# A nanobody against methylated-DNA--protein-cysteine methyltransferase

We start with a 120-residue nanobody whose CDR2 and CDR3 lie across helices and loops of our target, a methylated-DNA--protein-cysteine methyltransferase from Lactobacillaceae. Every structure and binding effect here is computed, not measured.

Our target: MTKDIFYSKTKINNRFYLIASTVDGLVFVGCQNGNMDELKSFFKKEKLVYDEKKNEPYVIELEEYLSGKRKEFDFNLDVTGTEFQMKVWQQLRKIPYGSLSNYSKIATQIGNPKAVRAVGTAIGRNPVSIIVPCHRVLSKNGSLGGYRGGLPMKRELLNLEKEVSEHV

Our starting design: DVQLVESGGGLVQAGGSLGLSCAASGTNISKNDMGWYRQAPGKQREMVATSGGLNMKTYADSAKGRFTISRDNAKNTVYLQMNSLKPEDTAVYYCNYEETRSYDYYVNYWGQGTQVTVSS

In silico complex, binder last:
């Protein structure tokens, strides 16, 4: 059984974001300036319904985050995936604002230290950019690694969090 | 201090249902990870379901589709609804509360457990 996916497009700081939710919570935040193909790749069977008003609460908090005014979110997610994906994404949520982790550390924290490549794959399939903070995960040597939204977006988010954290 | 008290266990026929509850005291569960784990005789304790921040829920593959974790933050209580029970679900079920003290430091609290026995 599939739920309707309510999507909308919003402009924040000269970047466009696709946002999608169900009646039960947020399910998708796309890459900067992404398109409907990205959304459709995550929700192949579901009915997609344009509705800005249903996403308004999520957009408000995302705007606050992107302006440096918010560090934590206060709404529900309705994210689903395999057991492995969910363990990885739930572990990502534990990385504090302004802090960094790496793929090997995540693999160890979920109890499967050998699964570093699989962790990277699960991180790349994160449907909810920013709120599930995969941008906070780097390669062990400190390089940015990959990011579904592209390295410019990853760098922008990391710089935002660094600036806010350093202006105590 | 944090205490977790499980209830709702018992003997049930295969195909039946049970609802477990876990009342927490000494903490506020609303923004912390809660979960249900189980341990059968001779086996290691394993995750059944967890409920994390922003209501993210994770299920073991063996529980998916049959079990539902939920919370009542006003009652400081977490629940596990178990449907379509099988004999292999027989175990002691433990409530878990994971408190994040800092990013790399987690403290786990456990209840005393409640026995679930599923007869064939």
């Amino acid at each position: 059984m599939t739920k309707d996916i309510f999507y909308s497009k919003t402009k924040i700081n000269n970047r466009f974001y696709l946002i999608a939710s169900t009646v039960d919570g947020l399910v998708f935040v796309g890459c900067q300036n992404g398109n409907m193909d990205e959304l459709k790749s995550f929700f192949k069977k579901e009915k997609l319904v344009y509705d800005e008003k249903k996403n308004e609460p999520y957009v408000i908090e995302l705007e606050e985050y992107l302006s440096g005014k918010r560090k934590e979110f206060d709404f529900n997610l309705d994210v689903t995936g395999t057991e492995f994906q969910m363990k990885v994404w739930q572990q990502l949520r534990k990385i504090p604002y302004g802090s960094l982790s790496n793929y090997s550390k995540i693999a160890t924290q979920i109890g499967n230290p050998k699964a570093v490549r699989a962790v990277g794959t699960a991180i790349g399939r994160n449907p909810v950019s920013i709120i599930v903070p995969c941008h906070r995960v780097l390669s062990k040597n400190g390089s940015l690694g990959g990011y579904r939204g592209g390295l410019p977006m990853k760098r922008e988010l990391l710089n935002l969090e660094k600036e806010v954290s350093e202006h105590v | 201090d944090v205490q977790l008290v499980e209830s709702g266990g018992g003997l049930v026929q295969a195909g039946g249902s049970l609802g477990l509850s876990c009342a927490a005291s000494g903490t506020n569960i609303s923004k912390n990870d809660m979960g249900w784990y189980r341990q059968a005789p001779g086996k290691q304790r394993e995750m059944v379901a967890t409920s994390g921040g922003l209501n993210m829920k994770t299920y073991a593959d063996s529980a998916k589709g049959r079990f539902t974790i939920s919370r009542d933050n006003a009652k400081n209580t977490v629940y596990l609804q178990m449907n379509s029970l099988k004999p292999e679900d027989t175990a002691v079920y433990y409530c878990n509360y994971e408190e994040t003290r800092s990013y790399d430091y987690y403290v786990n609290y456990w209840g005393q457990g409640t026995q679930v026995t599923v007869s064939s």

Numbering runs sequentially along each chain, not by an antibody scheme. In CDR2, Leu54 rests against target Phe73, Leu77 and Arg93, its backbone hydrogen-bonded to that of Leu77. Binder Met56 and Thr58 lie along the helix carrying target Gln90. Binder Asp33 and Glu98 form salt bridges with target Lys94, and Tyr103 in CDR3 covers target Ile95, Pro96 and Lys105.

## CDR2 and the helix it faces

Our first mutant is D33S/L54S/E98D, which changes both acidic partners of target Lys94 and the leucine against Phe73. Against the target, this form is predicted to perform far worse than the starting design. No reliable pose emerges, so we can only suspect lost packing and charge pairing.

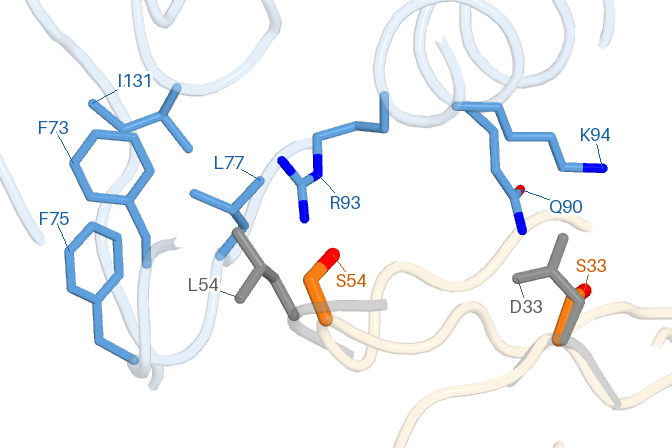
L54S and D33S on the earlier pose, with old side chains gray, new ones orange, and target residues including Phe73 and Lys94 blue. Only one of the repeated predictions is pictured each time, with dashes for its possible hydrogen bonds; a bond that most other predictions lack is treated as absent in the text.

Consider G53Q/T58V. Gly53 has no stable contact, while Thr58 touches target Met86 and hydrogen-bonds to Gln90. Predicted affinity is raised, and we carry both mutations forward. Gln53 hydrogen-bonds to target Arg93, and Val58 nestles against Met86, Lys87 and Gln90. Either the new hydrogen bond or valine's nonpolar surface could be responsible.

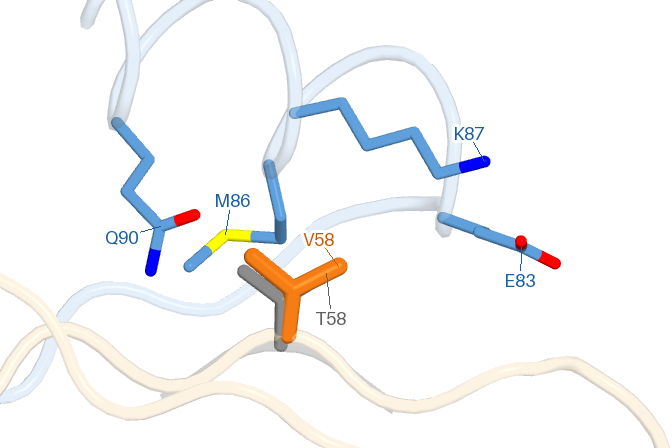
T58V beside target Met86, Lys87 and Gln90.

S51Y/G52Q enlarges two residues that only graze target Gln90. The thing to know is that it greatly weakens the predicted interaction. The binder cannot be placed with confidence, perhaps because there is little room here for bulk.

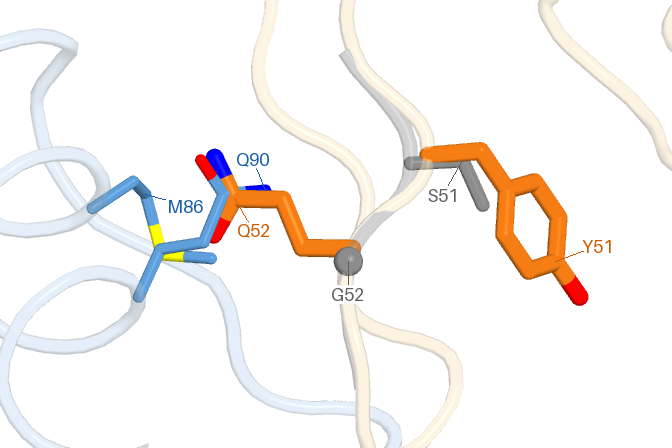
S51Y/G52Q on the earlier pose, near target Met86 and Gln90.

Q53E/L54M replaces two residues that lean on target Arg93. Within the binder, this change decreases predicted affinity. Yet Glu53 forms a salt bridge with that arginine, and Met54 also reaches target Phe75 and Ile131. Binder Met56 loses a backbone hydrogen bond to target Gln90, but the contacts offer no clear explanation.

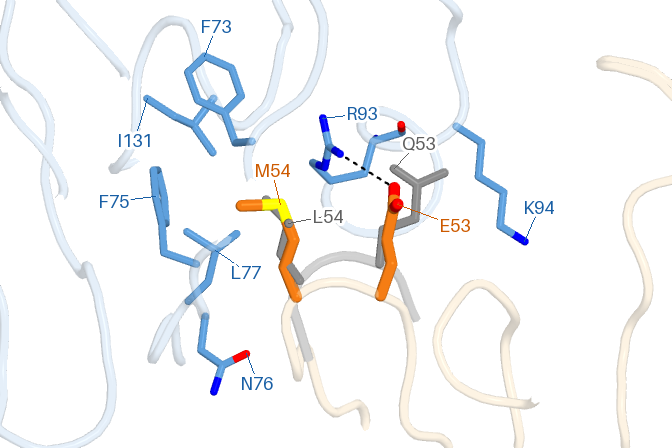
Q53E/L54M among target Phe75, Arg93 and Ile131.

## CDR3 alongside CDR2

Q53Y/Y106S changes the glutamine bonded to target Arg93 and a tyrosine resting on Lys94. This form is predicted to perform far worse than the best design so far. Without a trustworthy pose, we cannot see which mutation does the damage.

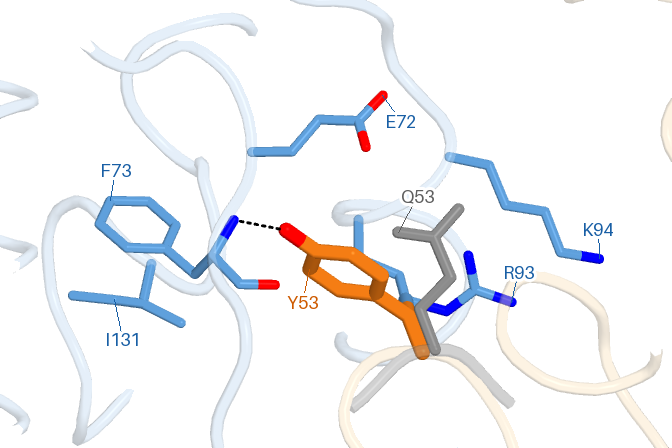
Q53Y near target Glu72, Phe73 and Arg93.

Now take T100R/R101I/Y106S. Of the old residues, only Tyr106 has a stable contact, with target Lys94. Computed affinity is raised, and we keep all three. Ile101 and Ser106 make no lasting contact, and Arg100 puts positive charge near that lysine, hardly an obvious benefit. The gain may be indirect, since binder Tyr103 adds contacts with target Ser101 and Gln109. Because Y106S is tolerated here, Q53Y becomes our suspect in the previous mutant.

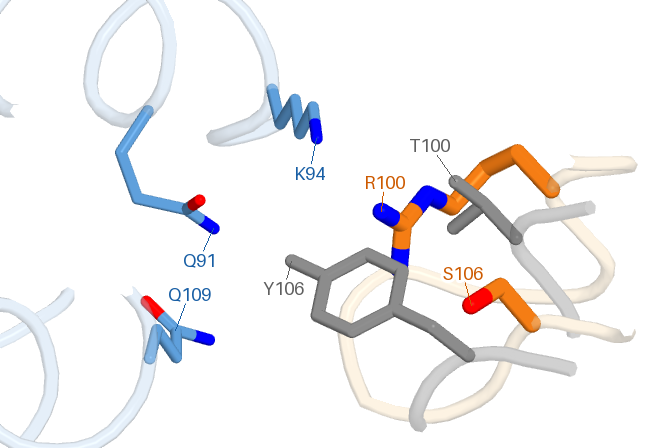
T100R and Y106S with target Gln91, Lys94 and Gln109.

L54A/Y103S shrinks the leucine against target Phe73 and the tyrosine over Ile95 and Pro96. What matters is that it sharply weakens the modelled interaction. Ala54 keeps its backbone hydrogen bond but otherwise touches only target Asn76, and Ser103 reaches only Pro96. Lost packing at either site, or both, is the likely cost.

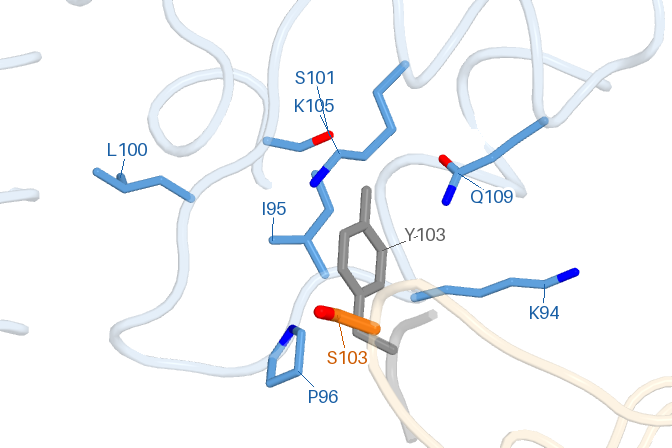
Y103S facing target Ile95, Pro96 and Ser101.

In M56F/E99L, the old methionine touches target Leu77, Trp89 and Gln90, while the glutamate has no regular partner. This change increases predicted affinity, so both mutations stay. Phe56 spreads over target Val79, Met86, Trp89, Gln90 and Arg93, and Leu99 remains unengaged. Elsewhere, binder Lys31 pairs with target Glu72, and binder Gln53 lets go of target Arg93. A broad ring plausibly suits this largely nonpolar patch, though we never see M56F alone.

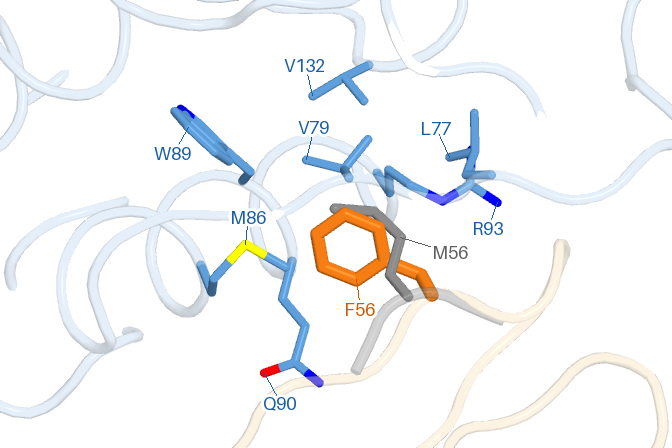
M56F among target Val79, Met86 and Trp89.

F56Y/V58P alters two residues lying against target Met86 and Gln90. In the prediction, this form performs far worse than the best design so far. The binder shifts: Tyr56 moves toward target Glu83 and Lys87, Pro58 disengages, and Leu54 loses its backbone bond to target Leu77. The hydroxyl may be hard to bury, or proline may distort the backbone.

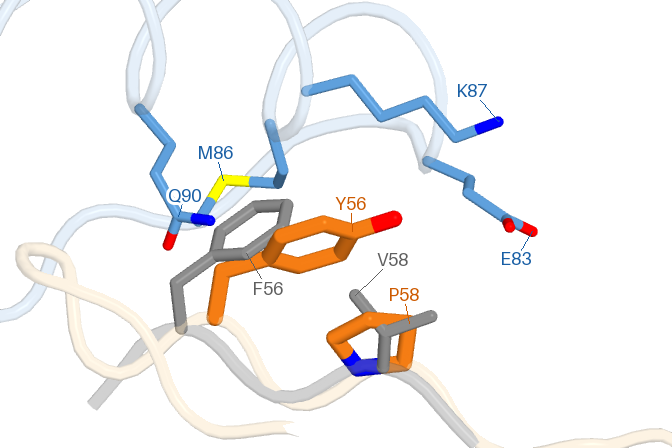
F56Y/V58P near target Glu83, Met86 and Lys87, with the old binder laid onto the new pose.

Consider K31Y/Y103L, replacing the partner of target Glu72 and the tyrosine hydrogen-bonded to target Ser101. Expected affinity is lowered. Tyr31 finds no stable contact, while Leu103 keeps target Ile95 and Pro96 but misses Ser101. Either loss could matter.

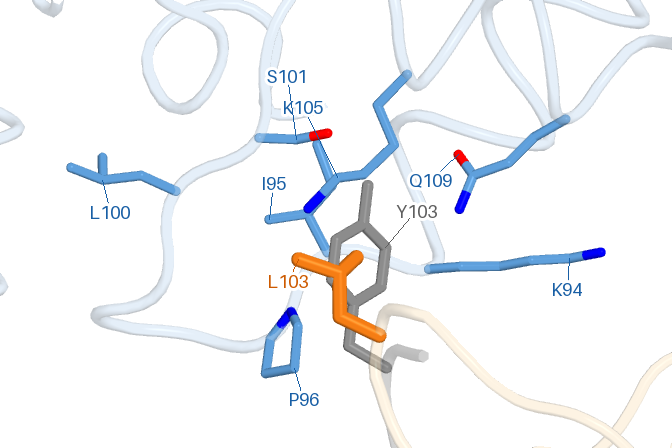
Y103L against target Ile95, Pro96 and Gln109.

F56Y/V58A/Y103Q changes both residues on target Met86 and the ring over Pro96. The thing to know is that it greatly weakens the computed interaction. We get no dependable pose, possibly because several nonpolar contacts are disturbed together.

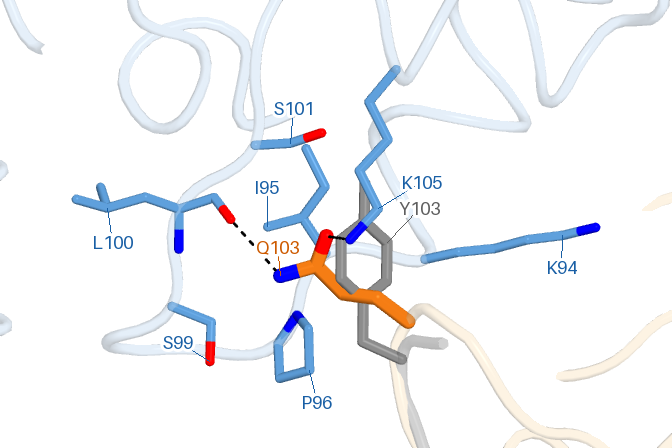
Y103Q near target Ile95, Pro96 and Lys105.

## The target loop around Leu77

D33E/L54I/N55R changes residues that contact target Lys94, Phe73 and Asn76, respectively. It decreases predicted affinity by a large margin. Glu33 and Arg55 keep their partners, but Ile54 misses target Phe73, and binder Lys31 loses its salt bridge. Isoleucine's branching may fit poorly, although its effect is not isolated.

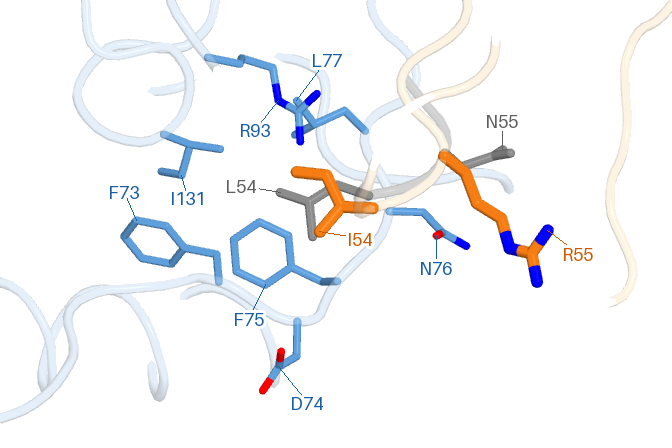
L54I and N55R beside target Phe73, Asn76 and Leu77.

L54N/N55P/Y59W replaces residues against target Leu77 and Asn76, plus a tyrosine that just brushes Glu83. This form is expected to perform far worse than the best design so far. Pro55 and Trp59 keep similar contacts, while Asn54 hydrogen-bonds to target Arg93 and the backbones of Phe73 and Phe75. Polar groups must shed water to make such bonds, so these may not repay the lost leucine packing.

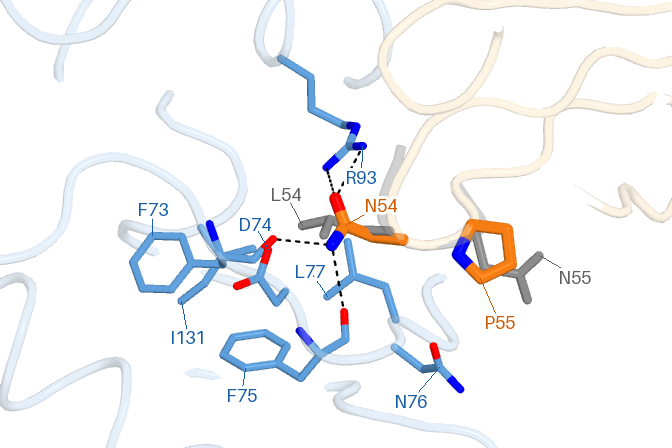
L54N and N55P with target Phe73, Phe75 and Arg93.

Take L54I/F56M/Y59R, at positions touching target Phe73, Trp89 and, faintly, Glu83. Modelled affinity is greatly lowered, and the pose is uncertain. Methionine served at binder position 56 earlier, so its return alone seems an unlikely explanation.

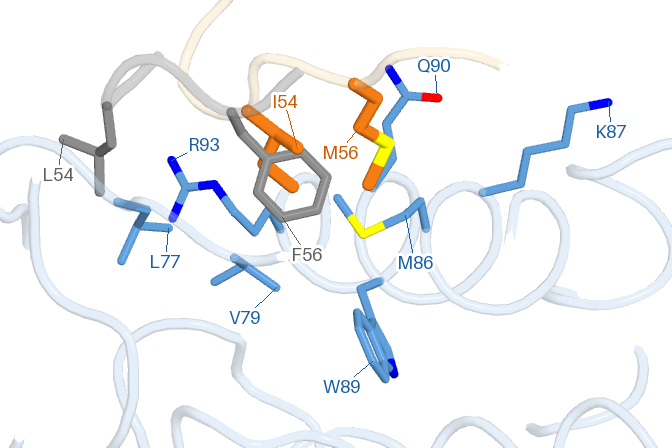
L54I and F56M on the earlier pose, near target Leu77, Trp89 and Arg93.

## Around target Lys94 and Pro96

R100L/Y103P replaces the positive charge near target Lys94 and the ring over Pro96. The point here is that it weakens the predicted interaction. Leu100 now rests on that lysine, while Pro103 keeps only target Pro96 and adds a backbone hydrogen bond to Gln109. Losing the ring may outweigh any relief from repulsion.

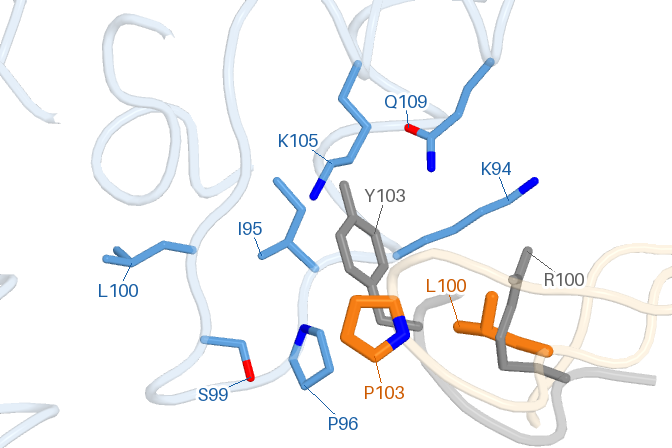
R100L/Y103P beside target Lys94, Pro96 and Gln109.

Y59D/E98G swaps the tyrosine skimming target Glu83 and a glutamate paired with Lys94. This change steeply decreases computed affinity. No convincing pose appears; a missing salt bridge and repulsion from target Glu83 are both plausible causes.

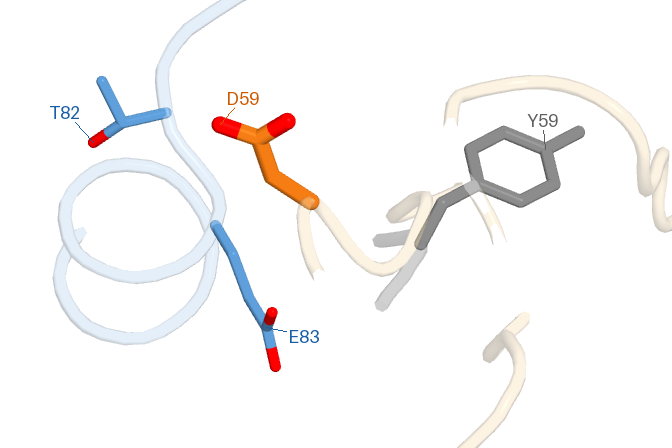
Y59D on the earlier pose, near target Thr82 and Glu83.

E98L/Y103W changes that same glutamate and the tyrosine bonded to target Ser101. Against the target, this form is predicted to perform far worse than the best design so far. Leu98 scarcely reaches target Lys94, and Trp103 keeps most of the packing but not the hydrogen bond. Nonpolar bulk seems a poor substitute for these polar contacts.

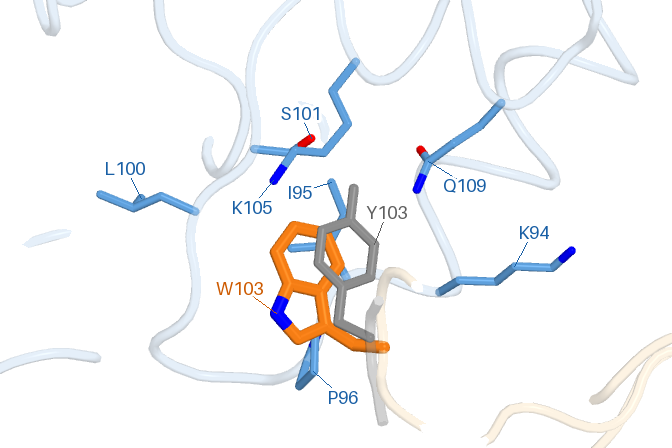
Y103W against target Pro96, Ser101 and Lys105.

Consider D33A/Y59S, replacing the aspartate paired with target Lys94 and the tyrosine grazing Glu83. Predicted affinity is lowered dramatically. We have no reliable pose, but alanine cannot form the salt bridge, which may be part of the reason.

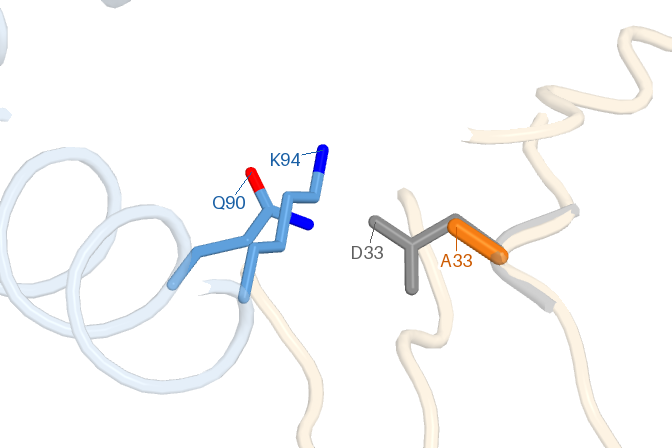
D33A on the earlier pose, beside target Gln90 and Lys94.

## The whole interface

Our best design overall carries G53Q/M56F/T58V/E99L/T100R/R101I/Y106S. It is predicted to bind far better than the start, with a confidently modelled interface.

Its sequence: DVQLVESGGGLVQAGGSLGLSCAASGTNISKNDMGWYRQAPGKQREMVATSGQLNFKVYADSAKGRFTISRDNAKNTVYLQMNSLKPEDTAVYYCNYELRISYDYSVNYWGQGTQVTVSS

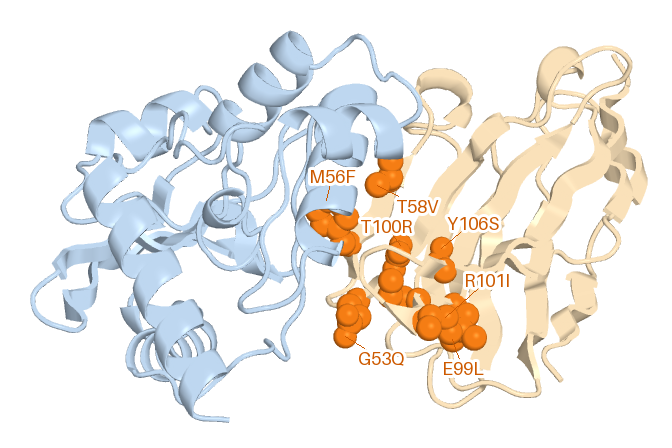
The final complex, with the target pale blue, the binder pale orange, and side chains that differ from the start as orange spheres.

So what does this target want? Mutations always come in groups here, so each preference is an inference. In CDR2, the predictions favor leucine at 54, against target Phe73, Phe75, Leu77 and Arg93, with its backbone bonded to Leu77. They favor nonpolar Phe56 and Val58 over target Met86 and Gln90, and small residues at binder positions 51 and 52.

They also favor Asp33 and Glu98 facing target Lys94, and Tyr103, with a ring to cover target Ile95 and Pro96 and a hydrogen bond to Ser101. Binder Lys31 and Asp104 add salt bridges to target Glu72 and Lys105.

The predictions argue against replacing binder Leu54 or Tyr103, even conservatively, against tyrosine at 56, and against disturbing the acids around target Lys94. Extra contacts alone are a poor guide: the favored design combines well-fitted nonpolar side chains with paired charges.